Target, the addiction module toxin RelE from Mycobacteriaceae: MADRDAQPWRIELSKEVDQWLDTLPLKAKAQAVRALDLLSERGTELGMPHSRKLADRLWELRFRCERVNQRITSTVEPKRRIITLTTFGKQRNNKRKEVQRARNVLRRHRGDSR

Starting binder, a nanobody numbered sequentially along its chain: QVQLVESGGGLVQAGGSLRLSCAASGFTLSKGWTWWYRQAPGKEREWVAAISSGGGSTWYADSVKGRFTISRDNAKNTVYLQMNSLKPEDTAVYYCNVIRKIGRTLESAYWGQGTQVTVSA

A model of the two together, with the target as the first chain:
Amino acid sequence: MADRDAQPWRIELSKEVDQWLDTLPLKAKAQAVRALDLLSERGTELGMPHSRKLADRLWELRFRCERVNQRITSTVEPKRRIITLTTFGKQRNNKRKEVQRARNVLRRHRGDSR
Amino acid sequence: QVQLVESGGGLVQAGGSLRLSCAASGFTLSKGWTWWYRQAPGKEREWVAAISSGGGSTWYADSVKGRFTISRDNAKNTVYLQMNSLKPEDTAVYYCNVIRKIGRTLESAYWGQGTQVTVSA
């Protein structure tokens, strides 16, 4: 109730994030939806440990998804919109590869935007 | 036009039971996720339980697992939270909340006014 007085951010799911979310068992889905709801409430005000800026216009949402330290990357658009891009489970050696992948998806998104 | 009304709260002694109801209008609960949250004074919201759109999957926070049961009656468009073996730490305002996607847009949560549950020692 109290958080309804603030204008929430609109979360738009990329195909990748949407498909991933649909495949989750209910417990894991609950954890992911909770993280996305927090992002909707806080938007750009959300900081560590829940959110971190990765690069120009590129952010990551951070949360536990069962036994996985999960990430959803995103970018901010006008009119209080947050566009999700990629999702991945954090591994010891995969951060650089996943950040580059998210940058590539962001570039495609920006090239396709009207 | 989505409207959620929680009911069934009250004062109960520790060890007792309550059944909360979340009745919806303007949205068919079987087409979305329904969640129970609770919030005690001075604390952040806590997810308590959830039921999938098809009703085949449920989720419970560790703090209530084995004591609380979520269910749905589609004919009444109502979700229930059966709370057994209540403890004073279960004291809170309980809210139901509905989340759905429209295409690839995550729709904001809809909340009711809440129903107070008070568990006396």
């Amino acid at each position: 109730m109290a958080d309804r007085d603030a204008q929430p951010w609109r979360i738009e799911l990329s195909k990748e994030v949407d498909q991933w979310l649909d495949t989750l068992p209910l417990k894991a889905k609950a954890q992911a939806v909770r993280a996305l709801d927090l992002l909707s409430e806080r938007g750009t005000e959300l900081g560590m440990p829940h959110s971190r800026k990765l690069a120009d216009r590129l952010w990551e949402l951070r949360f536990r998804c069962e036994r996985v330290n999960q990430r959803i990357t995103s970018t901010v658009e006008p009119k209080r919109r947050i566009i999700t891009l990629t999702t991945f489970g954090k591994q010891r050696n995969n951060k650089r590869k996943e950040v580059q992948r998210a940058r590539n998806v962001l570039r495609r998104h920006r090239g396709d935007s009207r | 036009q989505v409207q959620l009304v929680e009911s069934g709260g009250g004062l109960v002694q520790a060890g007792g039971s309550l059944r909360l109801s979340c009745a919806a209008s303007g949205f068919t609960l079987s087409k979305g996720w329904t969640w129970w949250y609770r919030q005690a004074p001075g604390k952040e919201r806590e997810w308590v339980a959830a039921i999938s759109s098809g009703g085949g999957s449920t989720w419970y926070a560790d703090s209530v697992k084995g004591r609380f049961t979520i269910s749905r009656d589609n004919a009444k468009n109502t979700v229930y939270l059966q709370m057994n073996s209540l403890k004073p730490e279960d004291t809170a305002v309980y809210y139901c909340n509905v989340i759905r996607k429209i295409g690839r847009t995550l729709e904001s949560a809809y909340w009711g006014q809440g129903t107070q549950v008070t568990v006396s020692a």

The site combined a strand of the target, Arg10 to Glu12, and its adjoining loops with a helical surface bearing Leu26, Ala30, Val33, Arg34, Leu36 and Asp37. The binder's CDR3 ran alongside the strand, while tryptophans from CDR1, CDR2 and the framework lay against the helical surface. All structures and outcomes were computed; none came from an assay. Each round modified the parent, meaning the best design up to that point.

Round 1 gave the binder phenylalanine in place of Trp33, aspartate in place of Ala109 and tryptophan in place of Tyr110, and the predicted result was weaker binding. Trp33 had rested on the target's Leu26, Lys29 and Ala30, and Ala109 had grazed its Asp37. The variant could not be placed reliably. A smaller ring or repulsion between aspartates may have contributed, so the starting design remained the parent.

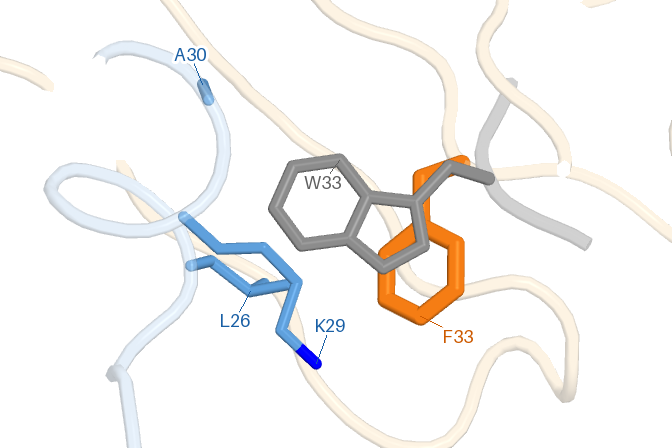
Phenylalanine in place of binder Trp33 near target Leu26, Lys29 and Ala30, with the old side chain gray, the new one orange and target residues blue. Dashes in these pictures mark polar contacts in a single prediction; the text goes by what most predictions agree on, which may be fewer bonds.

In round 2, phenylalanine in place of the binder's Tyr110 was likely on par with the parent, which was retained. Neither ring made lasting contact with the target, suggesting that the hydroxyl was dispensable.

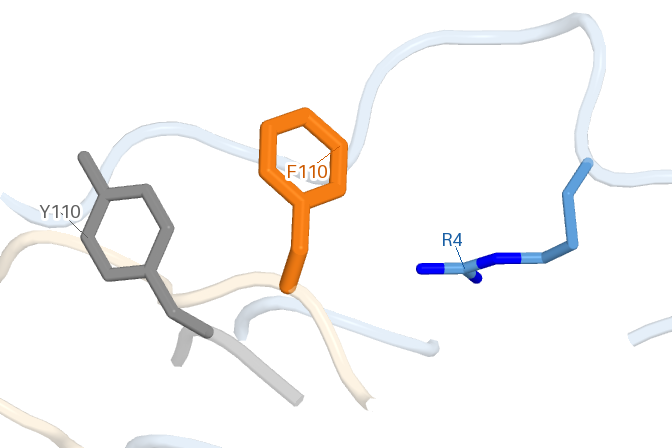
Phenylalanine in place of binder Tyr110, with target Arg4.

The round 3 variant was built with arginine in place of Trp33 and tryptophan in place of Arg104. It was predicted to bind far more weakly and was dropped. The binder's Arg104 had hydrogen-bonded to the backbone of target Leu13 and lain across Leu13, Ser14, Lys15 and Asp18. No dependable pose emerged, and with two well-connected residues changed, neither could be singled out.

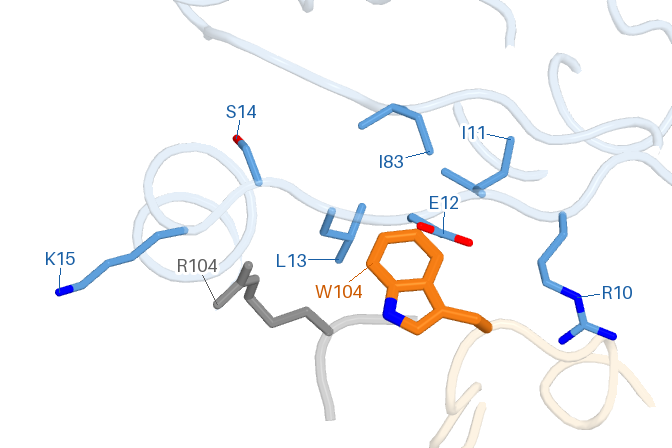
Tryptophan in place of binder Arg104, overlaid on the parent's pose, with target Arg10 through Lys15 and Ile83.

With tyrosine in place of Trp59, arginine in place of Gly103 and tyrosine in place of Arg104 in round 4, predicted recognition of the target was poorer than in the parent. The binder's Trp59 had covered target Leu26, Lys27 and Ala30, and Gly103 had brushed Asp18. The pose was uncertain, but an arginine one position earlier apparently did not compensate for the other changes.

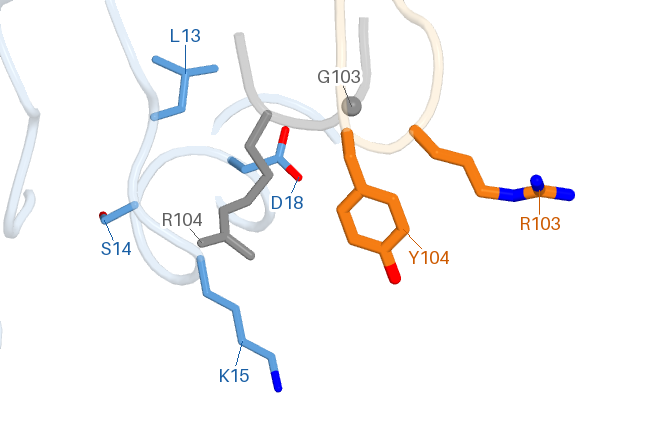
Tyrosine in place of binder Arg104 and arginine in place of Gly103, overlaid on the parent's pose, with target Leu13, Ser14, Lys15 and Asp18.

Introducing glycine in place of the binder's Leu106 in round 5 brought a large decline in predicted binding. The leucine had paired its backbone with target Ile11 and set its side chain against Leu36. No reliable pose remained. Glycine can still form backbone hydrogen bonds, so lost packing and added flexibility were the likelier causes.

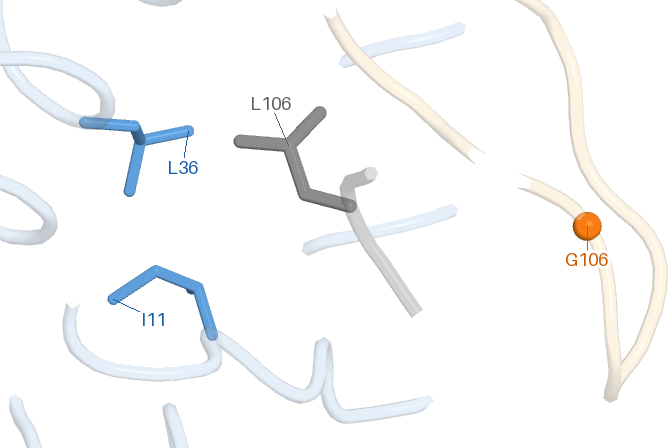
Glycine in place of binder Leu106, overlaid on the parent's pose, with target Ile11 and Leu36.

Within the binder, round 6 put glycine in place of Thr58, glutamate in place of Ala109 and valine in place of Tyr110, which decreased predicted affinity. The original residues had made little or no contact, and the variant's placement was uncertain. As in round 1, an acid near target Asp37 was a possible but untested cause.

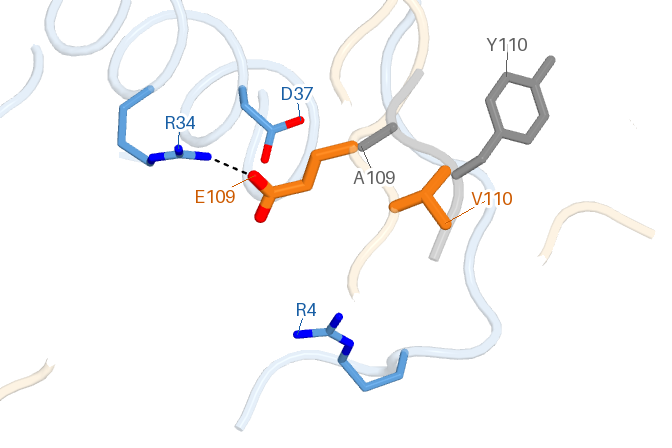
Glutamate in place of binder Ala109 and valine in place of Tyr110, with target Arg4, Arg34 and Asp37.

When the binder took on glutamate in place of Ile99 in round 7, the predicted result was a loss of binding. Ile99 had leaned on target Val33, and the variant had no trustworthy pose. A carboxylate probably suited this nonpolar contact poorly, particularly with the target's Asp37 nearby.

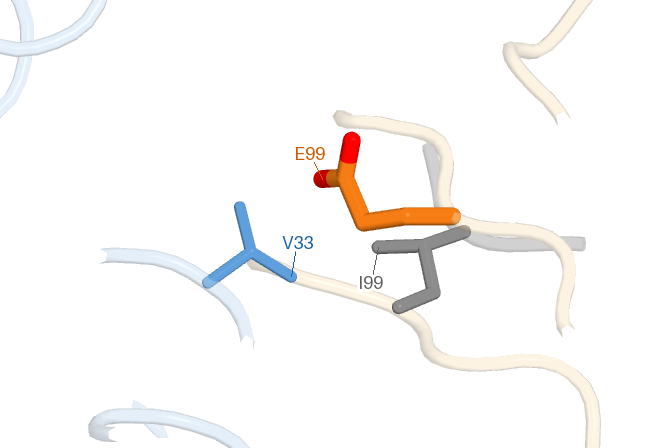
Glutamate in place of binder Ile99, with target Val33.

Round 8 combined threonine in place of Arg104, aspartate in place of Ser108 and leucine in place of Tyr110: likely a far poorer binder than the parent. No pose was dependable. Threonine lacks the reach that let the binder's Arg104 span target Leu13 to Asp18, though the new acid may also have mattered. The starting design still stood.

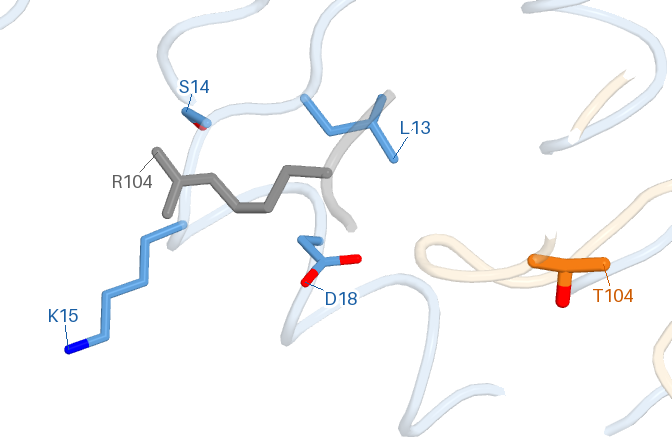
Threonine in place of binder Arg104, overlaid on the parent's pose, with target Leu13, Ser14, Lys15 and Asp18.

The round 9 variant was built with isoleucine in place of Trp59. It was the stronger binder by prediction and became the parent. Of the tryptophan's partners on the target, isoleucine kept only Ala30. Elsewhere, binder Trp33 exchanged target Leu26 for Val33, binder Trp35 reached target Arg34, and binder Tyr37 hydrogen-bonded to target Asp37. The smaller side chain may have let this whole face settle more comfortably against the helix.

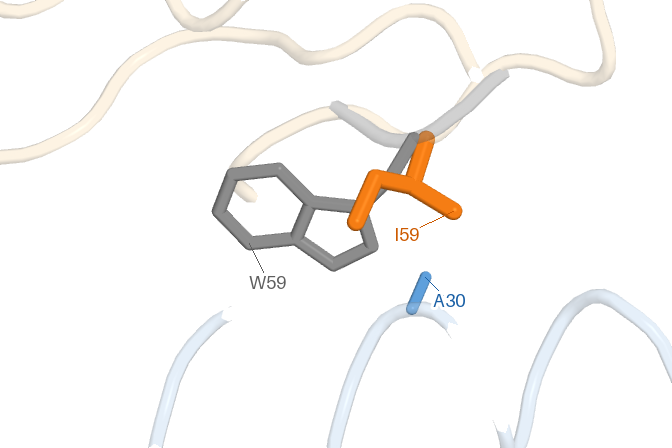
Isoleucine in place of binder Trp59, with the parent overlaid on the new pose and target Ala30 shown.

With arginine in place of Ser52 and valine in place of Ser57 in round 10, modelled recognition was poorer than in the new parent. The binder's Val57 still met target Leu26, but Arg52 found no regular partner. Binder Leu106 gained packing on target Ile11, while Trp33 lost target Val33 and Lys101 lost its salt bridge to target Asp22. These shifts did not clearly explain the decline.

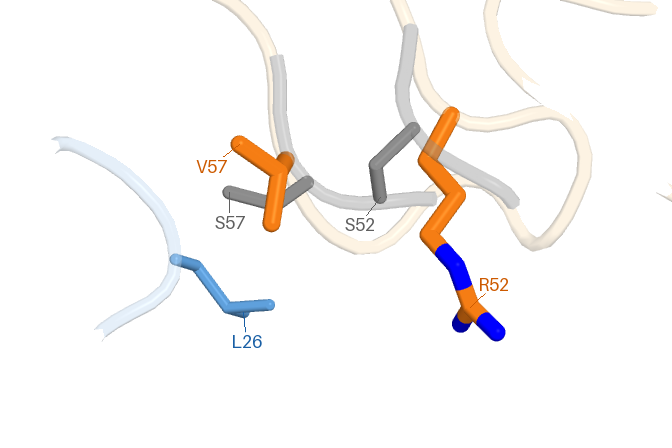
Valine in place of binder Ser57 and arginine in place of Ser52, with target Leu26.

Introducing leucine in place of Ser52, methionine in place of Ser57 and arginine in place of Lys101 in round 11 brought no shift in predicted binding, and the parent stayed. The binder's Met57 maintained contact with target Leu26, while Leu52 made none consistently. Arg101 preserved the salt bridges to target Asp18 and Asp22, suggesting that either basic residue could serve.

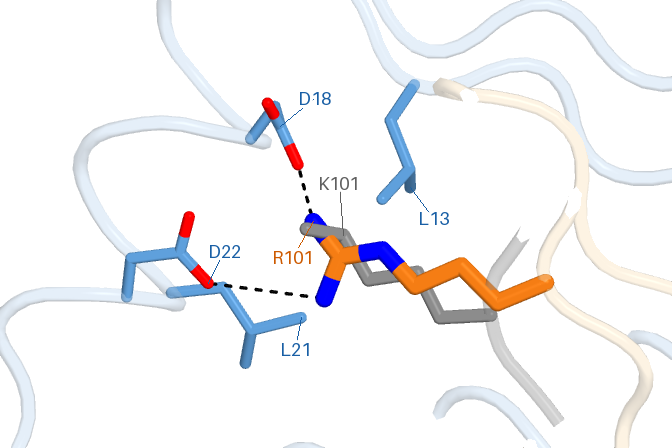
Arginine in place of binder Lys101, with target Leu13, Asp18, Leu21 and Asp22.

Round 12 put proline in place of both Ser52 and Ser57 and valine in place of Arg104, decreasing the binder's predicted affinity. Both prolines touched target Leu26. Val104 kept the backbone pairing and packing with target Leu13 but lost the additional hydrogen bond and the contacts with Ser14, Lys15 and Asp18. Binder Lys101 also released target Asp22. The shorter side chain at 104 was a plausible cause, though it was not isolated.

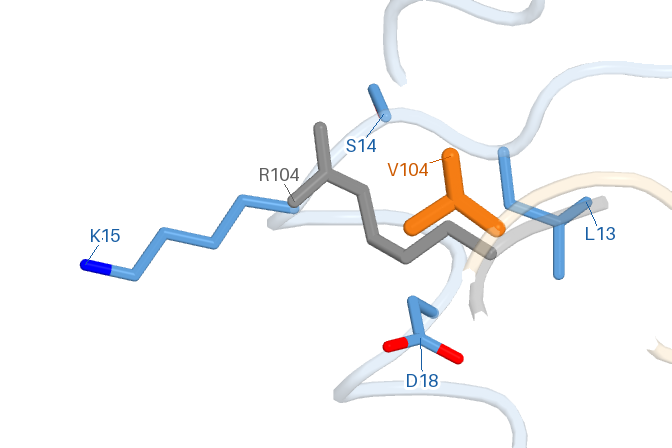
Valine in place of binder Arg104, with target Leu13, Ser14, Lys15 and Asp18.

When the binder took on tyrosine in place of Ile99 and proline in place of Ser108 in round 13, predicted binding was essentially unchanged. Tyr99 kept the packing on target Val33 and Asp37 and added a hydrogen bond to Asp37. Pro108 gave up serine's hydrogen bond to that residue and met target Pro8, while binder Tyr37 also lost its bond to Asp37. Gains and losses apparently balanced, and the parent was kept.

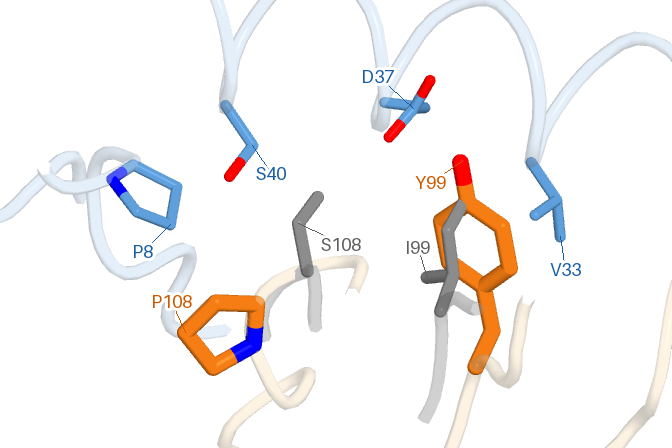
Tyrosine in place of binder Ile99 and proline in place of Ser108, with target Pro8, Val33, Asp37 and Ser40.

In round 14, isoleucine in place of the binder's Leu106 was likely level with the parent and was not adopted. It preserved the backbone pairing with target Ile11 and the contact with Leu13, but packed against Ile11 instead of Leu36. One nonpolar contact seemed to stand in for another.

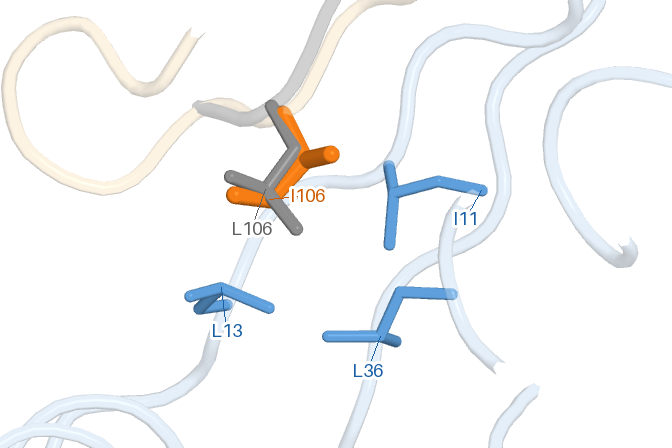
Isoleucine in place of binder Leu106, with target Ile11, Leu13 and Leu36.

The round 15 variant was built with phenylalanine in place of Arg104 and glutamate in place of Leu106. It was predicted to be neither stronger nor weaker and was set aside. The binder adopted a different pose, with Phe104 only skimming target Glu12 and Arg81, and Glu106 making a backbone hydrogen bond to target Arg10. The tie therefore did not show that these residues suited the original arrangement.

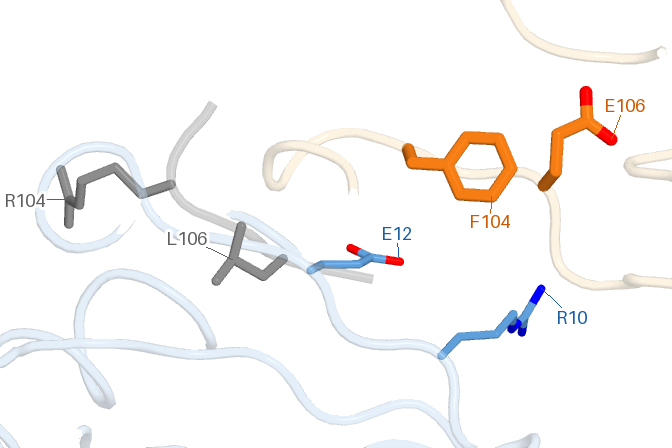
Phenylalanine in place of binder Arg104 and glutamate in place of Leu106, with the parent overlaid on the new pose and target Arg10 and Glu12 shown.

With threonine in place of Ile99, methionine in place of Arg104 and asparagine in place of Ser108 in round 16, predicted recognition fell below the parent's. The binder's Thr99 no longer held target Val33 or Asp37. Met104 still paired with target Leu13 and reached Lys15 and Asp18, but lacked arginine's additional hydrogen bond. Asn108 touched target Pro8 instead of bonding to Asp37. Any of these losses could have contributed.

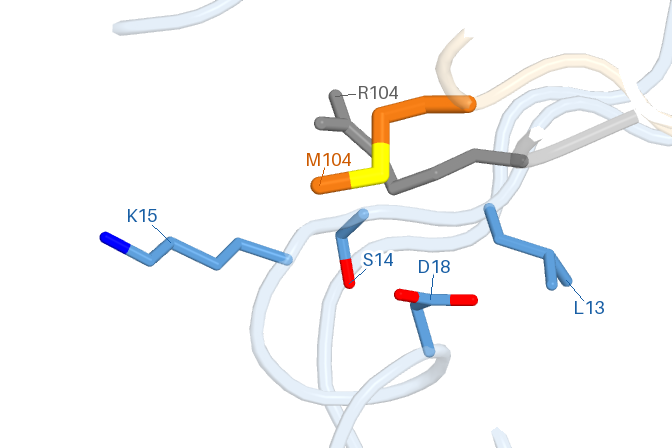
Methionine in place of binder Arg104, with target Leu13, Ser14, Lys15 and Asp18.

Introducing valine in place of Ser52 and methionine in place of Leu106 in round 17 improved predicted binding, and both were carried forward. The binder's Val52 only grazed target Leu26, as serine had. Met106 retained leucine's contacts and extended to target Val33, while binder Trp111 met target Glu41 and Lys101 lost target Asp22. Flexible methionine may have filled the space between strand and helix better, although neither substitution was tested alone.

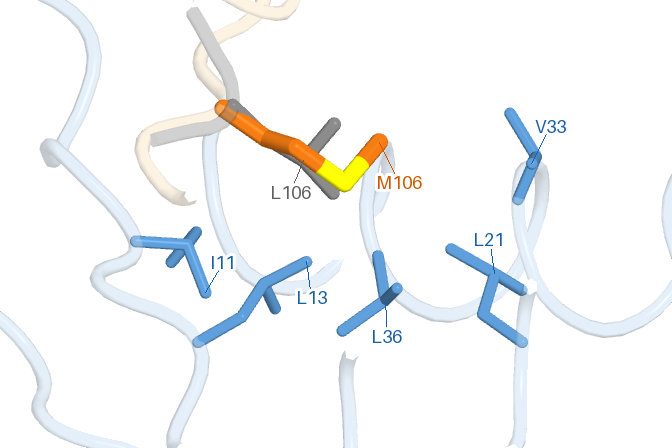
Methionine in place of binder Leu106, with target Ile11, Leu13, Leu21, Val33 and Leu36.

Round 18 put tyrosine in place of Glu107 and alanine in place of Ser108, which did not alter the binder's predicted affinity or displace the parent. Tyr107 lay against target Arg10, whereas Ala108 lost the hydrogen bonds to target Asp37 and Ser40. Binder Trp33 and Met106 also withdrew from target Val33. The new packing may have offset these losses.

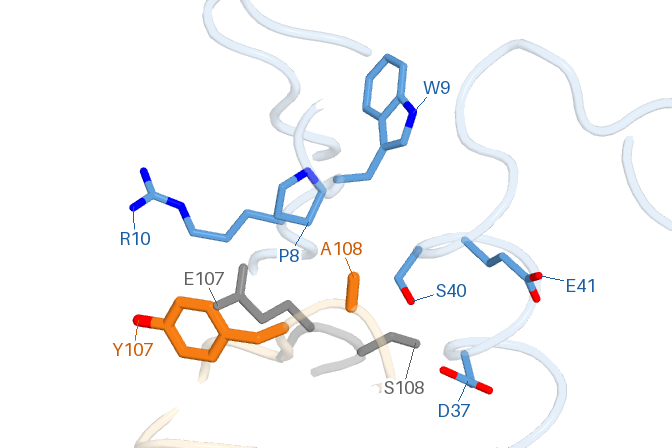
Alanine in place of binder Ser108 and tyrosine in place of Glu107, with target Pro8, Trp9, Arg10, Asp37, Ser40 and Glu41.

When the binder took on leucine in place of Ile99, proline in place of Ser108 and leucine in place of Tyr110 in round 19, predicted binding improved, and all three were kept. Leu99 maintained contact with target Val33 and Asp37. Pro108 traded serine's hydrogen bonds for packing on target Pro8, which Tyr110 had touched in this parent and Leu110 did not. Several other contacts lapsed, so the contacts alone did not explain the gain. Proline may have stiffened CDR3, but it had brought no net gain alongside Tyr99 in round 13.

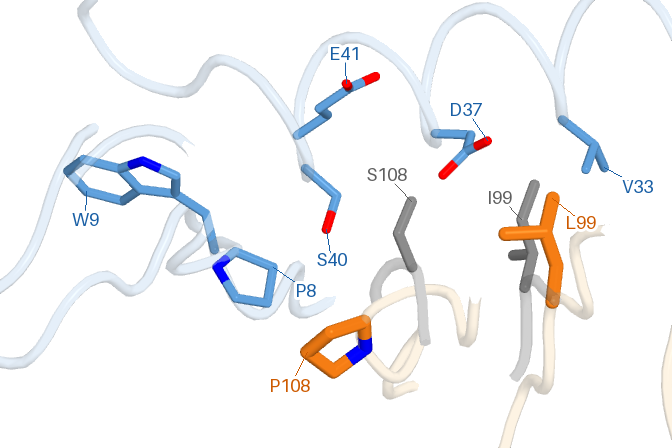
Proline in place of binder Ser108 and leucine in place of Ile99, with target Pro8, Trp9, Val33, Asp37, Ser40 and Glu41.

The round 19 variant was the best design overall, carrying Val52, Ile59, Leu99, Met106, Pro108 and Leu110. It had a confidently modelled interface and was predicted to bind far better than the starting design.

Final sequence: QVQLVESGGGLVQAGGSLRLSCAASGFTLSKGWTWWYRQAPGKEREWVAAIVSGGGSTIYADSVKGRFTISRDNAKNTVYLQMNSLKPEDTAVYYCNVLRKIGRTMEPALWGQGTQVTVSA

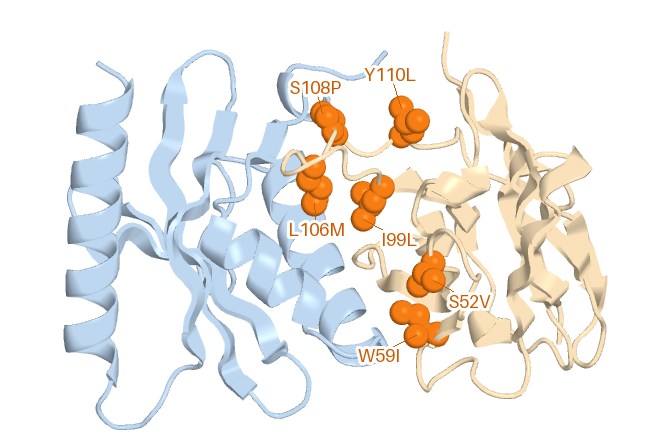
The final complex, with the target pale blue, the binder pale orange and side chains that differ from the start as orange spheres.

Overall, the predictions favored a CDR3 that paired its backbone with target Ile11 and Leu13 through binder positions 106 and 104. Position 106 suited a sizeable nonpolar side chain, with methionine in the best design. Arginine at 104 spanned the target from Leu13 to Asp18, and a basic residue at 101 paired with Asp18. Along the target helix, the favored binder kept Trp33, Trp35 and Trp47 against the surface from Leu26 to Arg34, and Arg45 paired with target Glu41. It used isoleucine rather than tryptophan at 59, a hydrophobic residue at 99 against target Val33, and proline at 108 against target Pro8.

The predictions most clearly disfavored glycine at binder position 106 and glutamate at 99. Variants that replaced Trp33 or Arg104, or added acids at 108 or 109 near target Asp37, also fared worse, apart from one that changed pose. Those substitutions always came with others, so the case against each was less certain.